# Antibody Fv design against a Flavobacterium psychrophilum glycosyltransferase

Target glycosyltransferase sequence: LGDGYKRQAYGRIDDEVKNYSLLIDAYSFSELPKNNIFLYILGDGKDLKKLKDKVVKLKLSDKVKFCDKQVNPFPYVKQAICTVLTSKFEGFPRVVIESLALNTPVISVNCKSGPEEIIINKKNGLLVDNNNIELLSEAMNKMVLDHDLYSLCKKYAKDSIEYLSLENISKEWNKLLES

Starting Fv, numbered sequentially along each chain: VH: EVQLQQSGPELVKPGASVKMSCKASGYNFTDFIMHWVKQKPGQGLEWIGYIDLGRGNAKYNEKFKGKATLTSDKSSSTAYMELSSLTSEDSAVYYCARLFNYDYWGQGTLVTVSA VL: DIVMTQSPATLSVTPGDRVSLSCRASQSISKFVHWYRQKSHESPRLLIKYASTLQSGIPSRFSGSGSGSDFTLSINSVEPEDVGVYYCQNTQSDPFTFGSGTKLEIK

A model of the two together, with the target as the first chain:
Amino acid sequence: LGDGYKRQAYGRIDDEVKNYSLLIDAYSFSELPKNNIFLYILGDGKDLKKLKDKVVKLKLSDKVKFCDKQVNPFPYVKQAICTVLTSKFEGFPRVVIESLALNTPVISVNCKSGPEEIIINKKNGLLVDNNNIELLSEAMNKMVLDHDLYSLCKKYAKDSIEYLSLENISKEWNKLLES
Amino acid sequence: EVQLQQSGPELVKPGASVKMSCKASGYNFTDFIMHWVKQKPGQGLEWIGYIDLGRGNAKYNEKFKGKATLTSDKSSSTAYMELSSLTSEDSAVYYCARLFNYDYWGQGTLVTVSA
Amino acid sequence: DIVMTQSPATLSVTPGDRVSLSCRASQSISKFVHWYRQKSHESPRLLIKYASTLQSGIPSRFSGSGSGSDFTLSINSVEPEDVGVYYCQNTQSDPFTFGSGTKLEIK
Repeated sequence: LGDGYKRQAYGRIDDEVKNYSLLIDAYSFSELPKNNIFLYILGDGKDLKKLKDKVVKLKLSDKVKFCDKQVNPFPYVKQAICTVLTSKFEGFPRVVIESLALNTPVISVNCKSGPEEIIINKKNGLLVDNNNIELLSEAMNKMVLDHDLYSLCKKYAKDSIEYLSLENISKEWNKLLES
Repeated sequence: EVQLQQSGPELVKPGASVKMSCKASGYNFTDFIMHWVKQKPGQGLEWIGYIDLGRGNAKYNEKFKGKATLTSDKSSSTAYMELSSLTSEDSAVYYCARLFNYDYWGQGTLVTVSA
Repeated sequence: DIVMTQSPATLSVTPGDRVSLSCRASQSISKFVHWYRQKSHESPRLLIKYASTLQSGIPSRFSGSGSGSDFTLSINSVEPEDVGVYYCQNTQSDPFTFGSGTKLEIK
């Protein structure tokens, strides 16, 4: 259908195969496949074949797409309903800031000195207490099925990082969020 | 196939504690959470809390904080709930369950608190 | 806490009747309500998730509707096996509270 076509969730994960598997499992258990919302995954780790095989076993080959690491992610993020992070947040605010700058809300697993420094739960994204399949699936469902939440998150995504500079103000903003 | 097998009925005296079990099979125990639900005889369902089976941390309905304690054992794929300082108000059937996108319930554990 | 209010408390019907069961949340929960049926001496069974999505294996005579704070479970032609107590549940945020239930009886 034209109006529902190409709605997407974008996954960004590190090289660990477990984090990719968590993202795929959470997607498969969510309502997103039934609502024709595709999952685009940026990554090229050595276990990519295992992940593609997992997608086939789950019968999701038509819903889950793998993007080469060297592909420019911004068009995919811009078109996405949300960006989903399943990796440990190892001082990786760039991915979150880039997504928010493109007006795309972020779902992330919360951890110490990580996503909560930039993600304001239910304002520019969703924070999930654990990297647990059921909790992550439910966050995906909320972003897709709660139209008011999505609209709010999309509206505030770019504004929520507006006071950050590319270099210096970004450091001061991060310190303020950490306190 | 997914199964949740709960421990048998308990007849206990006021003031005592009881610990019941919920053994899971047919899935990867640590990937999910386990909910616990109370149902007094002839009454409705009351959400107690859940435990994250991978991390072992629990989240409680405020009404049950101090009454219920949720734990788990990964090696036996078993979730536990302990009820303390029992009163007649604790007489109920207690279910473990996987909720949200799933519909797996244990068969229930009947607890009867009687002097 | 979100209070889930169900009505009526009891509904007595004849097989073949169309029935509607009401569930109202004390605040908006969007579509985050699940419906269950519990037959006597059994565990609850999920019927509808996210207000309107029919659970696999549930007969198509069951449907759900609503969004925000007012939700309805409908059975377009009641069967004798539908006897039981029907519960709605808030699934938006903890505590994941249940309604008090609607008992469906056959006359």

All structures and binding effects here are computed predictions, not experimental findings.

## The heavy-chain loops and CDR-L1

Problem: In CDR-H1, Asp31 contacts target Ile133, while Ile33 lies against target Glu134 and Leu135. Is heavy-chain D31Q+I33L an upgrade over the starting design?

Solution: Yes, it is a predicted upgrade and becomes the parent sequence. Both positions keep their backbone hydrogen bonds, and Leu33 also reaches target Asn132. A closer fit may help, though this variant cannot separate the substitutions.

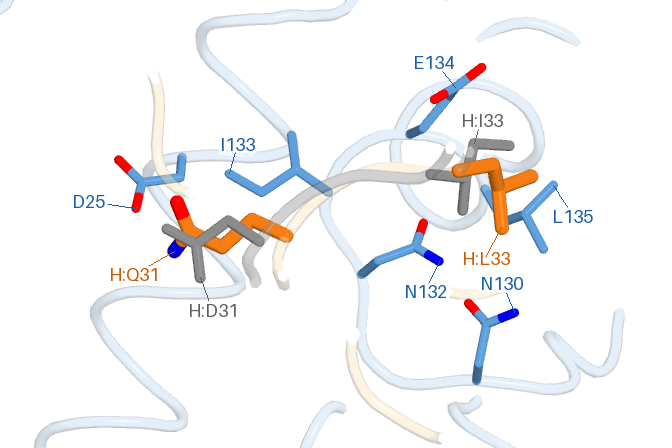
Heavy-chain D31Q+I33L near target Asn132 to Leu135, with old side chains gray, new ones orange and target residues blue. Dashes in these pictures mark polar contacts in a single prediction; the text counts only contacts that most of the models share.

Problem: Heavy-chain Leu33 touches target Asn132, Glu134 and Leu135, Arg55 in CDR-H2 meets target Asp129 and Asn130, and Phe100 in CDR-H3 rests on target Glu134. Does L33K+R55Q+F100H send binding up, down or leave it flat?

Solution: Flat, by prediction, so the parent sequence stays. Lys33 forms a salt bridge with target Glu138 and His100 adds target Phe29 and Ser137, while Gln55 lacks the hydrogen bond to target Asp129. Gains and losses may cancel.

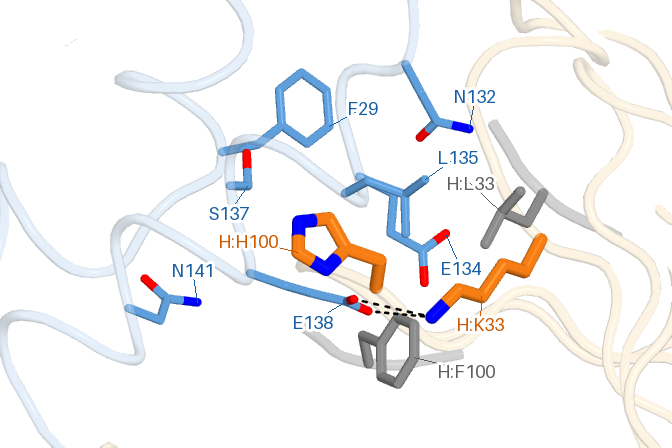
Heavy-chain L33K+F100H near target Phe29, Glu134, Ser137 and Glu138.

Problem: Heavy-chain Asp52 in CDR-H2 hydrogen-bonds to target Asn130; light-chain Ser28 in CDR-L1 has no lasting contact. Does heavy-chain D52P + light-chain S28E make a better binder?

Solution: No, it is predicted to be on par with the parent sequence. Pro52 only grazes target Asn132 and Glu28 finds no partner, suggesting that the lost hydrogen bond is dispensable.

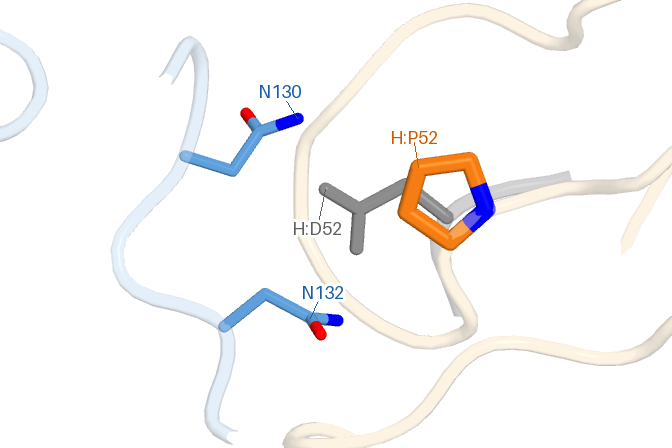
Heavy-chain D52P near target Asn130 and Asn132.

Problem: Light-chain Ser30 in CDR-L1 hydrogen-bonds to target Asp146. How does S30R change affinity?

Solution: It is predicted to lower it, although Arg30 forms salt bridges with target Asp146 and Asp148. Exposed charge pairs may not repay the cost of displacing water and immobilizing arginine. Heavy-chain Arg55 also loses its bond to the target Asp129 backbone.

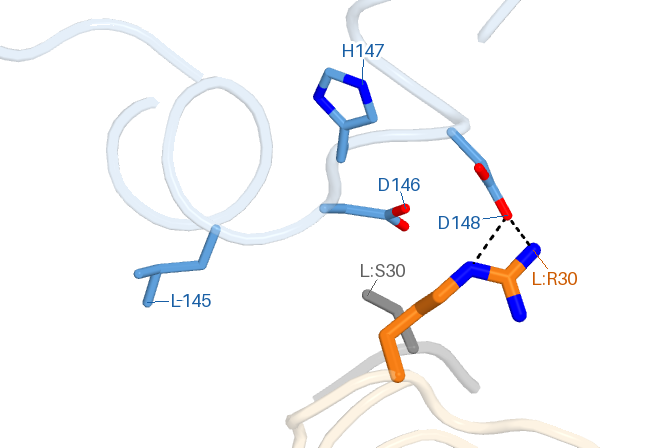
Light-chain S30R near target Asp146 and Asp148.

Problem: Heavy-chain Gln31 touches target Ile133, and their backbones share a hydrogen bond. True or false: the Q31D reversion binds less tightly than the parent sequence.

Solution: False; predicted binding is roughly equal, and Gln31 stays. Aspartate makes the same contacts, which points to I33L as the source of the earlier gain.

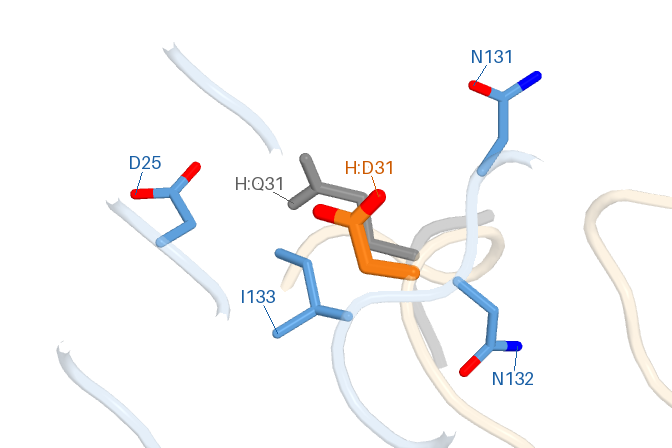
Heavy-chain Q31D near target Asn132 and Ile133.

## The target's 142–146 stretch and the heavy-chain contacts

Problem: Light-chain Gln92 in CDR-L3 hydrogen-bonds to target Asp146 and, through its backbone, to target Lys142. Is binding gained or reduced with Q92Y?

Solution: Gained, in the model, and this variant becomes the parent sequence. Tyr92 keeps both bonds and also lies against both residues, so its ring probably adds useful packing.

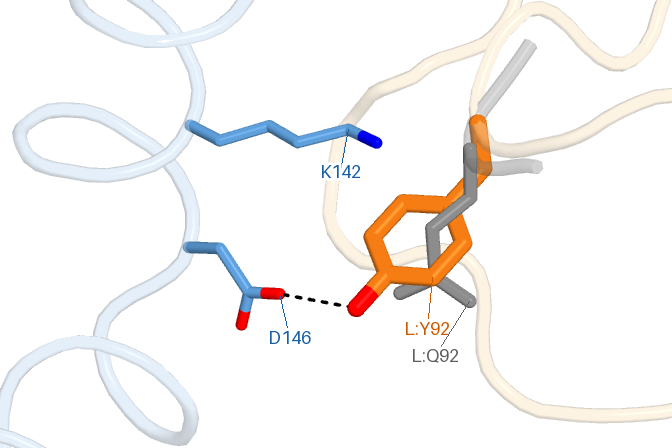
Light-chain Q92Y near target Lys142 and Asp146.

Problem: Heavy-chain Asp52 now hydrogen-bonds to target Asn130 and Asn132. Light-chain Phe32 in CDR-L1 nestles against target Asn141, Lys142 and Leu145. Is heavy-chain D52N + light-chain F32D an upgrade?

Solution: No, it is a large predicted downgrade. Asn52 bonds to target Asp129 instead, Asp32 loses the ring's packing and sits near target Asp146, and light-chain Tyr92 loses both hydrogen bonds. Lost packing and repulsion between the acids are plausible causes, though neither substitution is tested alone.

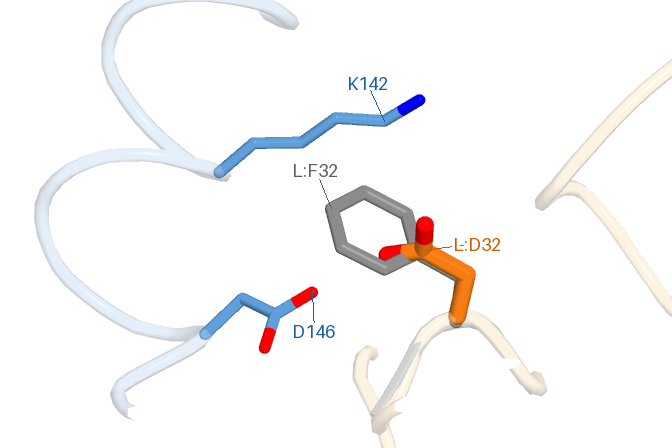
Light-chain F32D near target Lys142 and Asp146, with the old binder overlaid on the new pose.

Problem: Heavy-chain Phe32 in CDR-H1 leans on target Phe29 and Ile133. Up, down or flat: how does F32L affect binding?

Solution: Flat, as modelled. Leu32 touches target Glu134 instead, which may compensate for the ring's contacts.

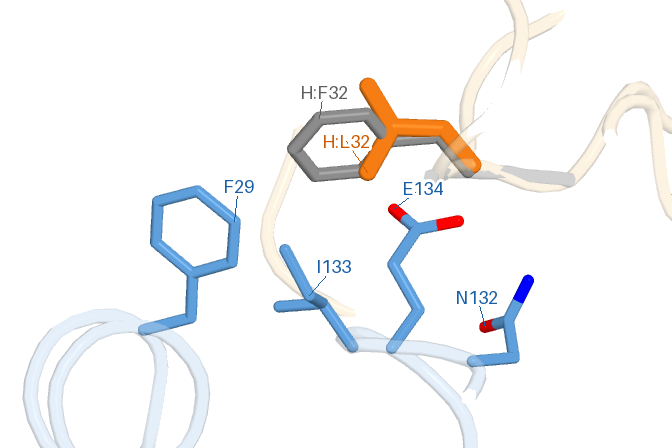
Heavy-chain F32L near target Phe29, Ile133 and Glu134.

Problem: Light-chain Phe32 covers target Asn141, Lys142 and Leu145. Is the F32T variant a better binder than the parent sequence?

Solution: No, it is predicted to be poorer. Thr32 merely brushes target Glu138 and is probably too small to cover this helical surface.

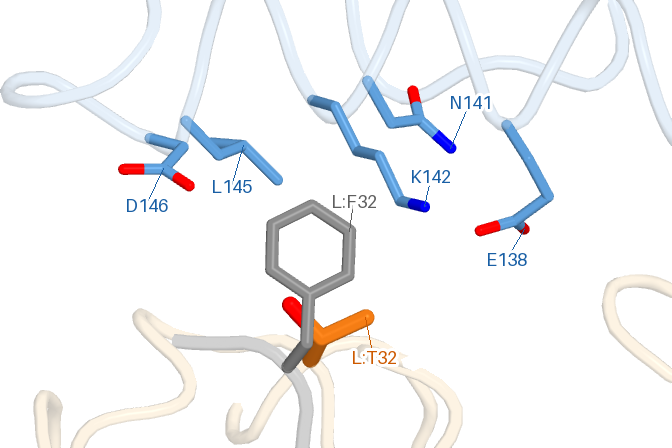
Light-chain F32T near target Glu138, Asn141, Lys142 and Leu145.

Problem: Heavy-chain D52T + light-chain F32Y replaces the partner of target Asn130 and Asn132 and adds a hydroxyl to the ring on target Asn141, Lys142 and Leu145. How does affinity change?

Solution: Predicted affinity falls sharply. Thr52 makes only faint contact. Tyr32 hydrogen-bonds to target Glu138 but leaves Asn141, and light-chain Tyr50 loses its packing against Glu138. The hydroxyl may disturb a close fit.

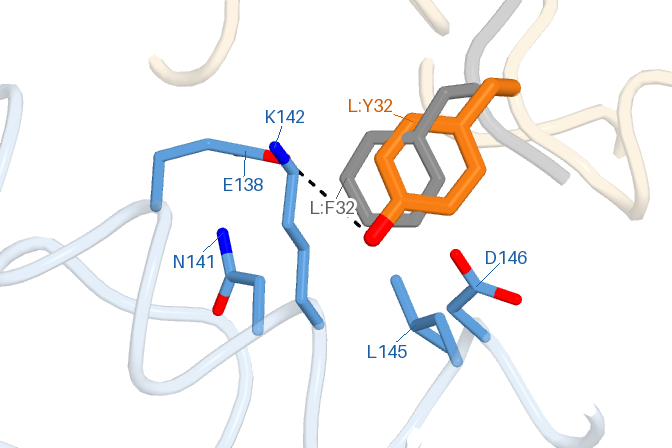
Light-chain F32Y near target Glu138, Asn141, Lys142 and Leu145.

## CDR-H2 and the third loops

Problem: Heavy-chain Asp52 bonds to target Asn130 and Asn132, while Arg55 now only skims target Asp129 and Asn130. True or false: D52T+R55N binds less tightly than the parent sequence.

Solution: False; computed binding is roughly equal, though both new residues scarcely reach the target. These positions seem to contribute little, making light-chain F32Y the likelier cause of the preceding drop.

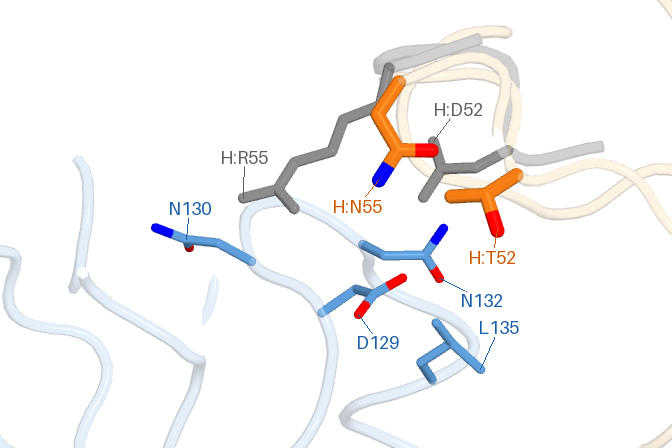
Heavy-chain D52T+R55N near target Asp129, Asn130 and Asn132.

Problem: Heavy-chain Arg55 skims target Asp129 and Asn130, and Asn101 in CDR-H3 hydrogen-bonds to the target Phe29 backbone. Light-chain Thr91 in CDR-L3 has no stable partner. Is binding gained or reduced with heavy-chain R55K+N101P + light-chain T91R?

Solution: Gained, by prediction, and all three enter the parent sequence. Arg91 forms a salt bridge with target Glu134, Pro101 and heavy-chain Phe100 settle against target Phe29, and Lys55 remains marginal. The new contacts may outweigh losses that include the bridge from light-chain Lys49 to target Glu31, but no single substitution can be credited.

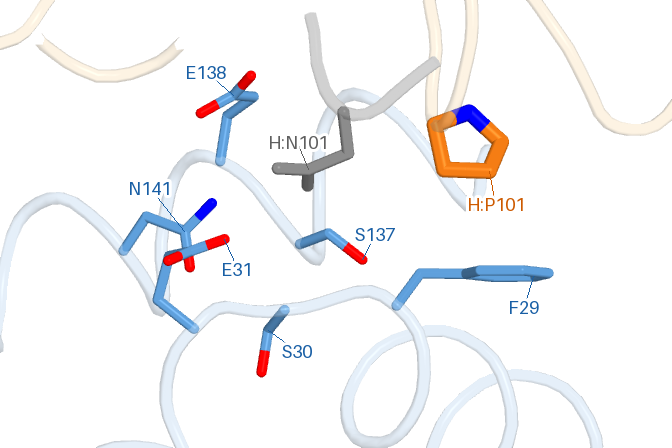
Heavy-chain N101P near target Phe29, Ser137 and Glu138.

## The interface rim and CDR-L3

Problem: Heavy-chain Gln31 still meets target Ile133 backbone to backbone. Is Q31S an upgrade?

Solution: No, it is a predicted sideways move. Ser31 keeps the same contacts, probably because they depend little on the side chain.

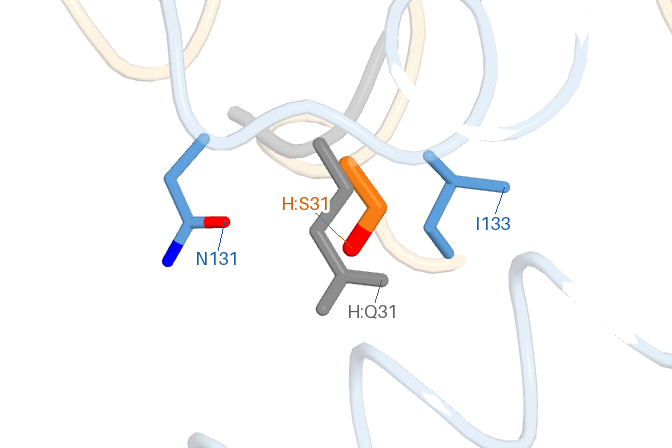
Heavy-chain Q31S near target Asn131 and Ile133.

Problem: Light-chain Ser52 in CDR-L2 makes no persistent target contact. Is binding up, down or flat with S52T?

Solution: Flat, in the model. Thr52 also stays clear of the target, which likely explains the result.

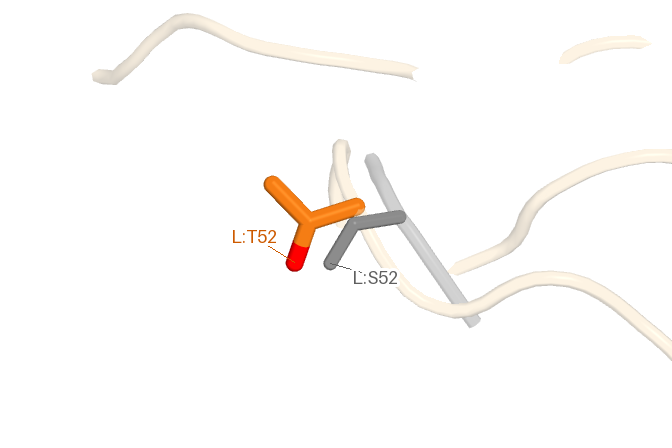
Light-chain S52T, with no target residue close enough to draw.

Problem: Heavy-chain Tyr50 in CDR-H2 grazes target Leu135; light-chain Tyr92 contacts and bonds to target Lys142 and Asp146. Does heavy-chain Y50I + light-chain Y92F make a better binder?

Solution: No, it is predicted to be on par, and the parent sequence stays. Ile50 has no lasting contact. Phe92 keeps the backbone bond to target Lys142 and still rests on target Asp146 without bonding to it, suggesting that the ring matters more than the hydroxyl.

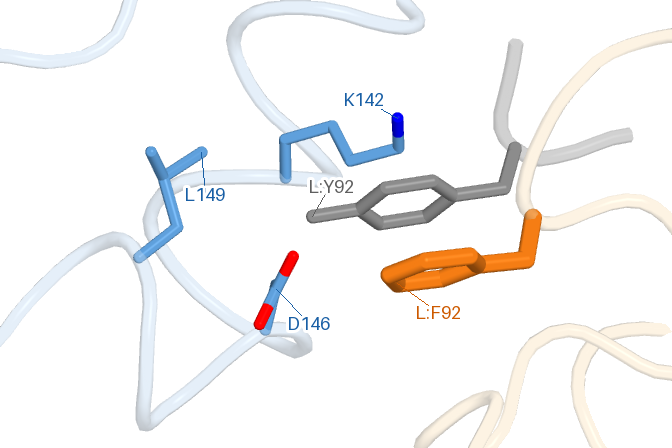
Light-chain Y92F near target Lys142, Asp146 and Leu149.

## The whole interface

The best design carries heavy-chain D31Q+I33L+R55K+N101P and light-chain T91R+Q92Y, and is predicted to bind far better than the start.

Final sequence: VH: EVQLQQSGPELVKPGASVKMSCKASGYNFTQFLMHWVKQKPGQGLEWIGYIDLGKGNAKYNEKFKGKATLTSDKSSSTAYMELSSLTSEDSAVYYCARLFPYDYWGQGTLVTVSA VL: DIVMTQSPATLSVTPGDRVSLSCRASQSISKFVHWYRQKSHESPRLLIKYASTLQSGIPSRFSGSGSGSDFTLSINSVEPEDVGVYYCQNRYSDPFTFGSGTKLEIK

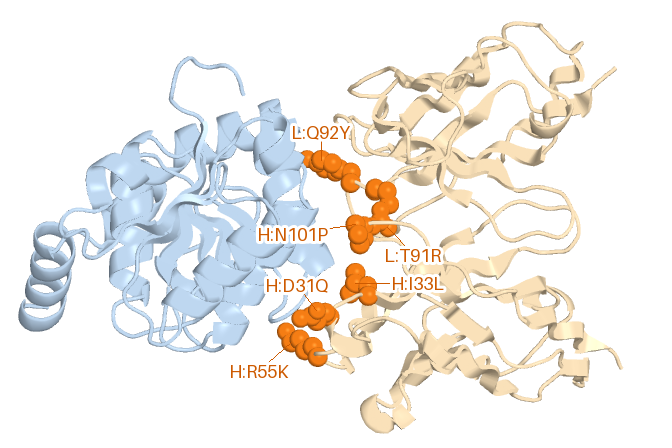
The final complex, with the target pale blue, the binder pale orange and side chains that differ from the start as orange spheres.

The predictions favor aromatic packing on the target between Asn141 and Asp146: phenylalanine at light-chain 32, and tyrosine or phenylalanine at light-chain 92. Light-chain Tyr50, never varied, adds hydrogen bonds to target Glu138 and Asn141. They also favor leucine at heavy-chain 33, against target Asn132, Glu134 and Leu135. Light-chain Arg91 facing target Glu134 and heavy-chain Pro101 on target Phe29 are supported only as part of a combined change.

Heavy-chain 31, 52 and 55 appear tolerant, and heavy-chain 32 accepts leucine. The predictions argue against arginine at light-chain 30, despite its salt bridges, and against small, acidic or hydroxyl-bearing replacements for light-chain Phe32.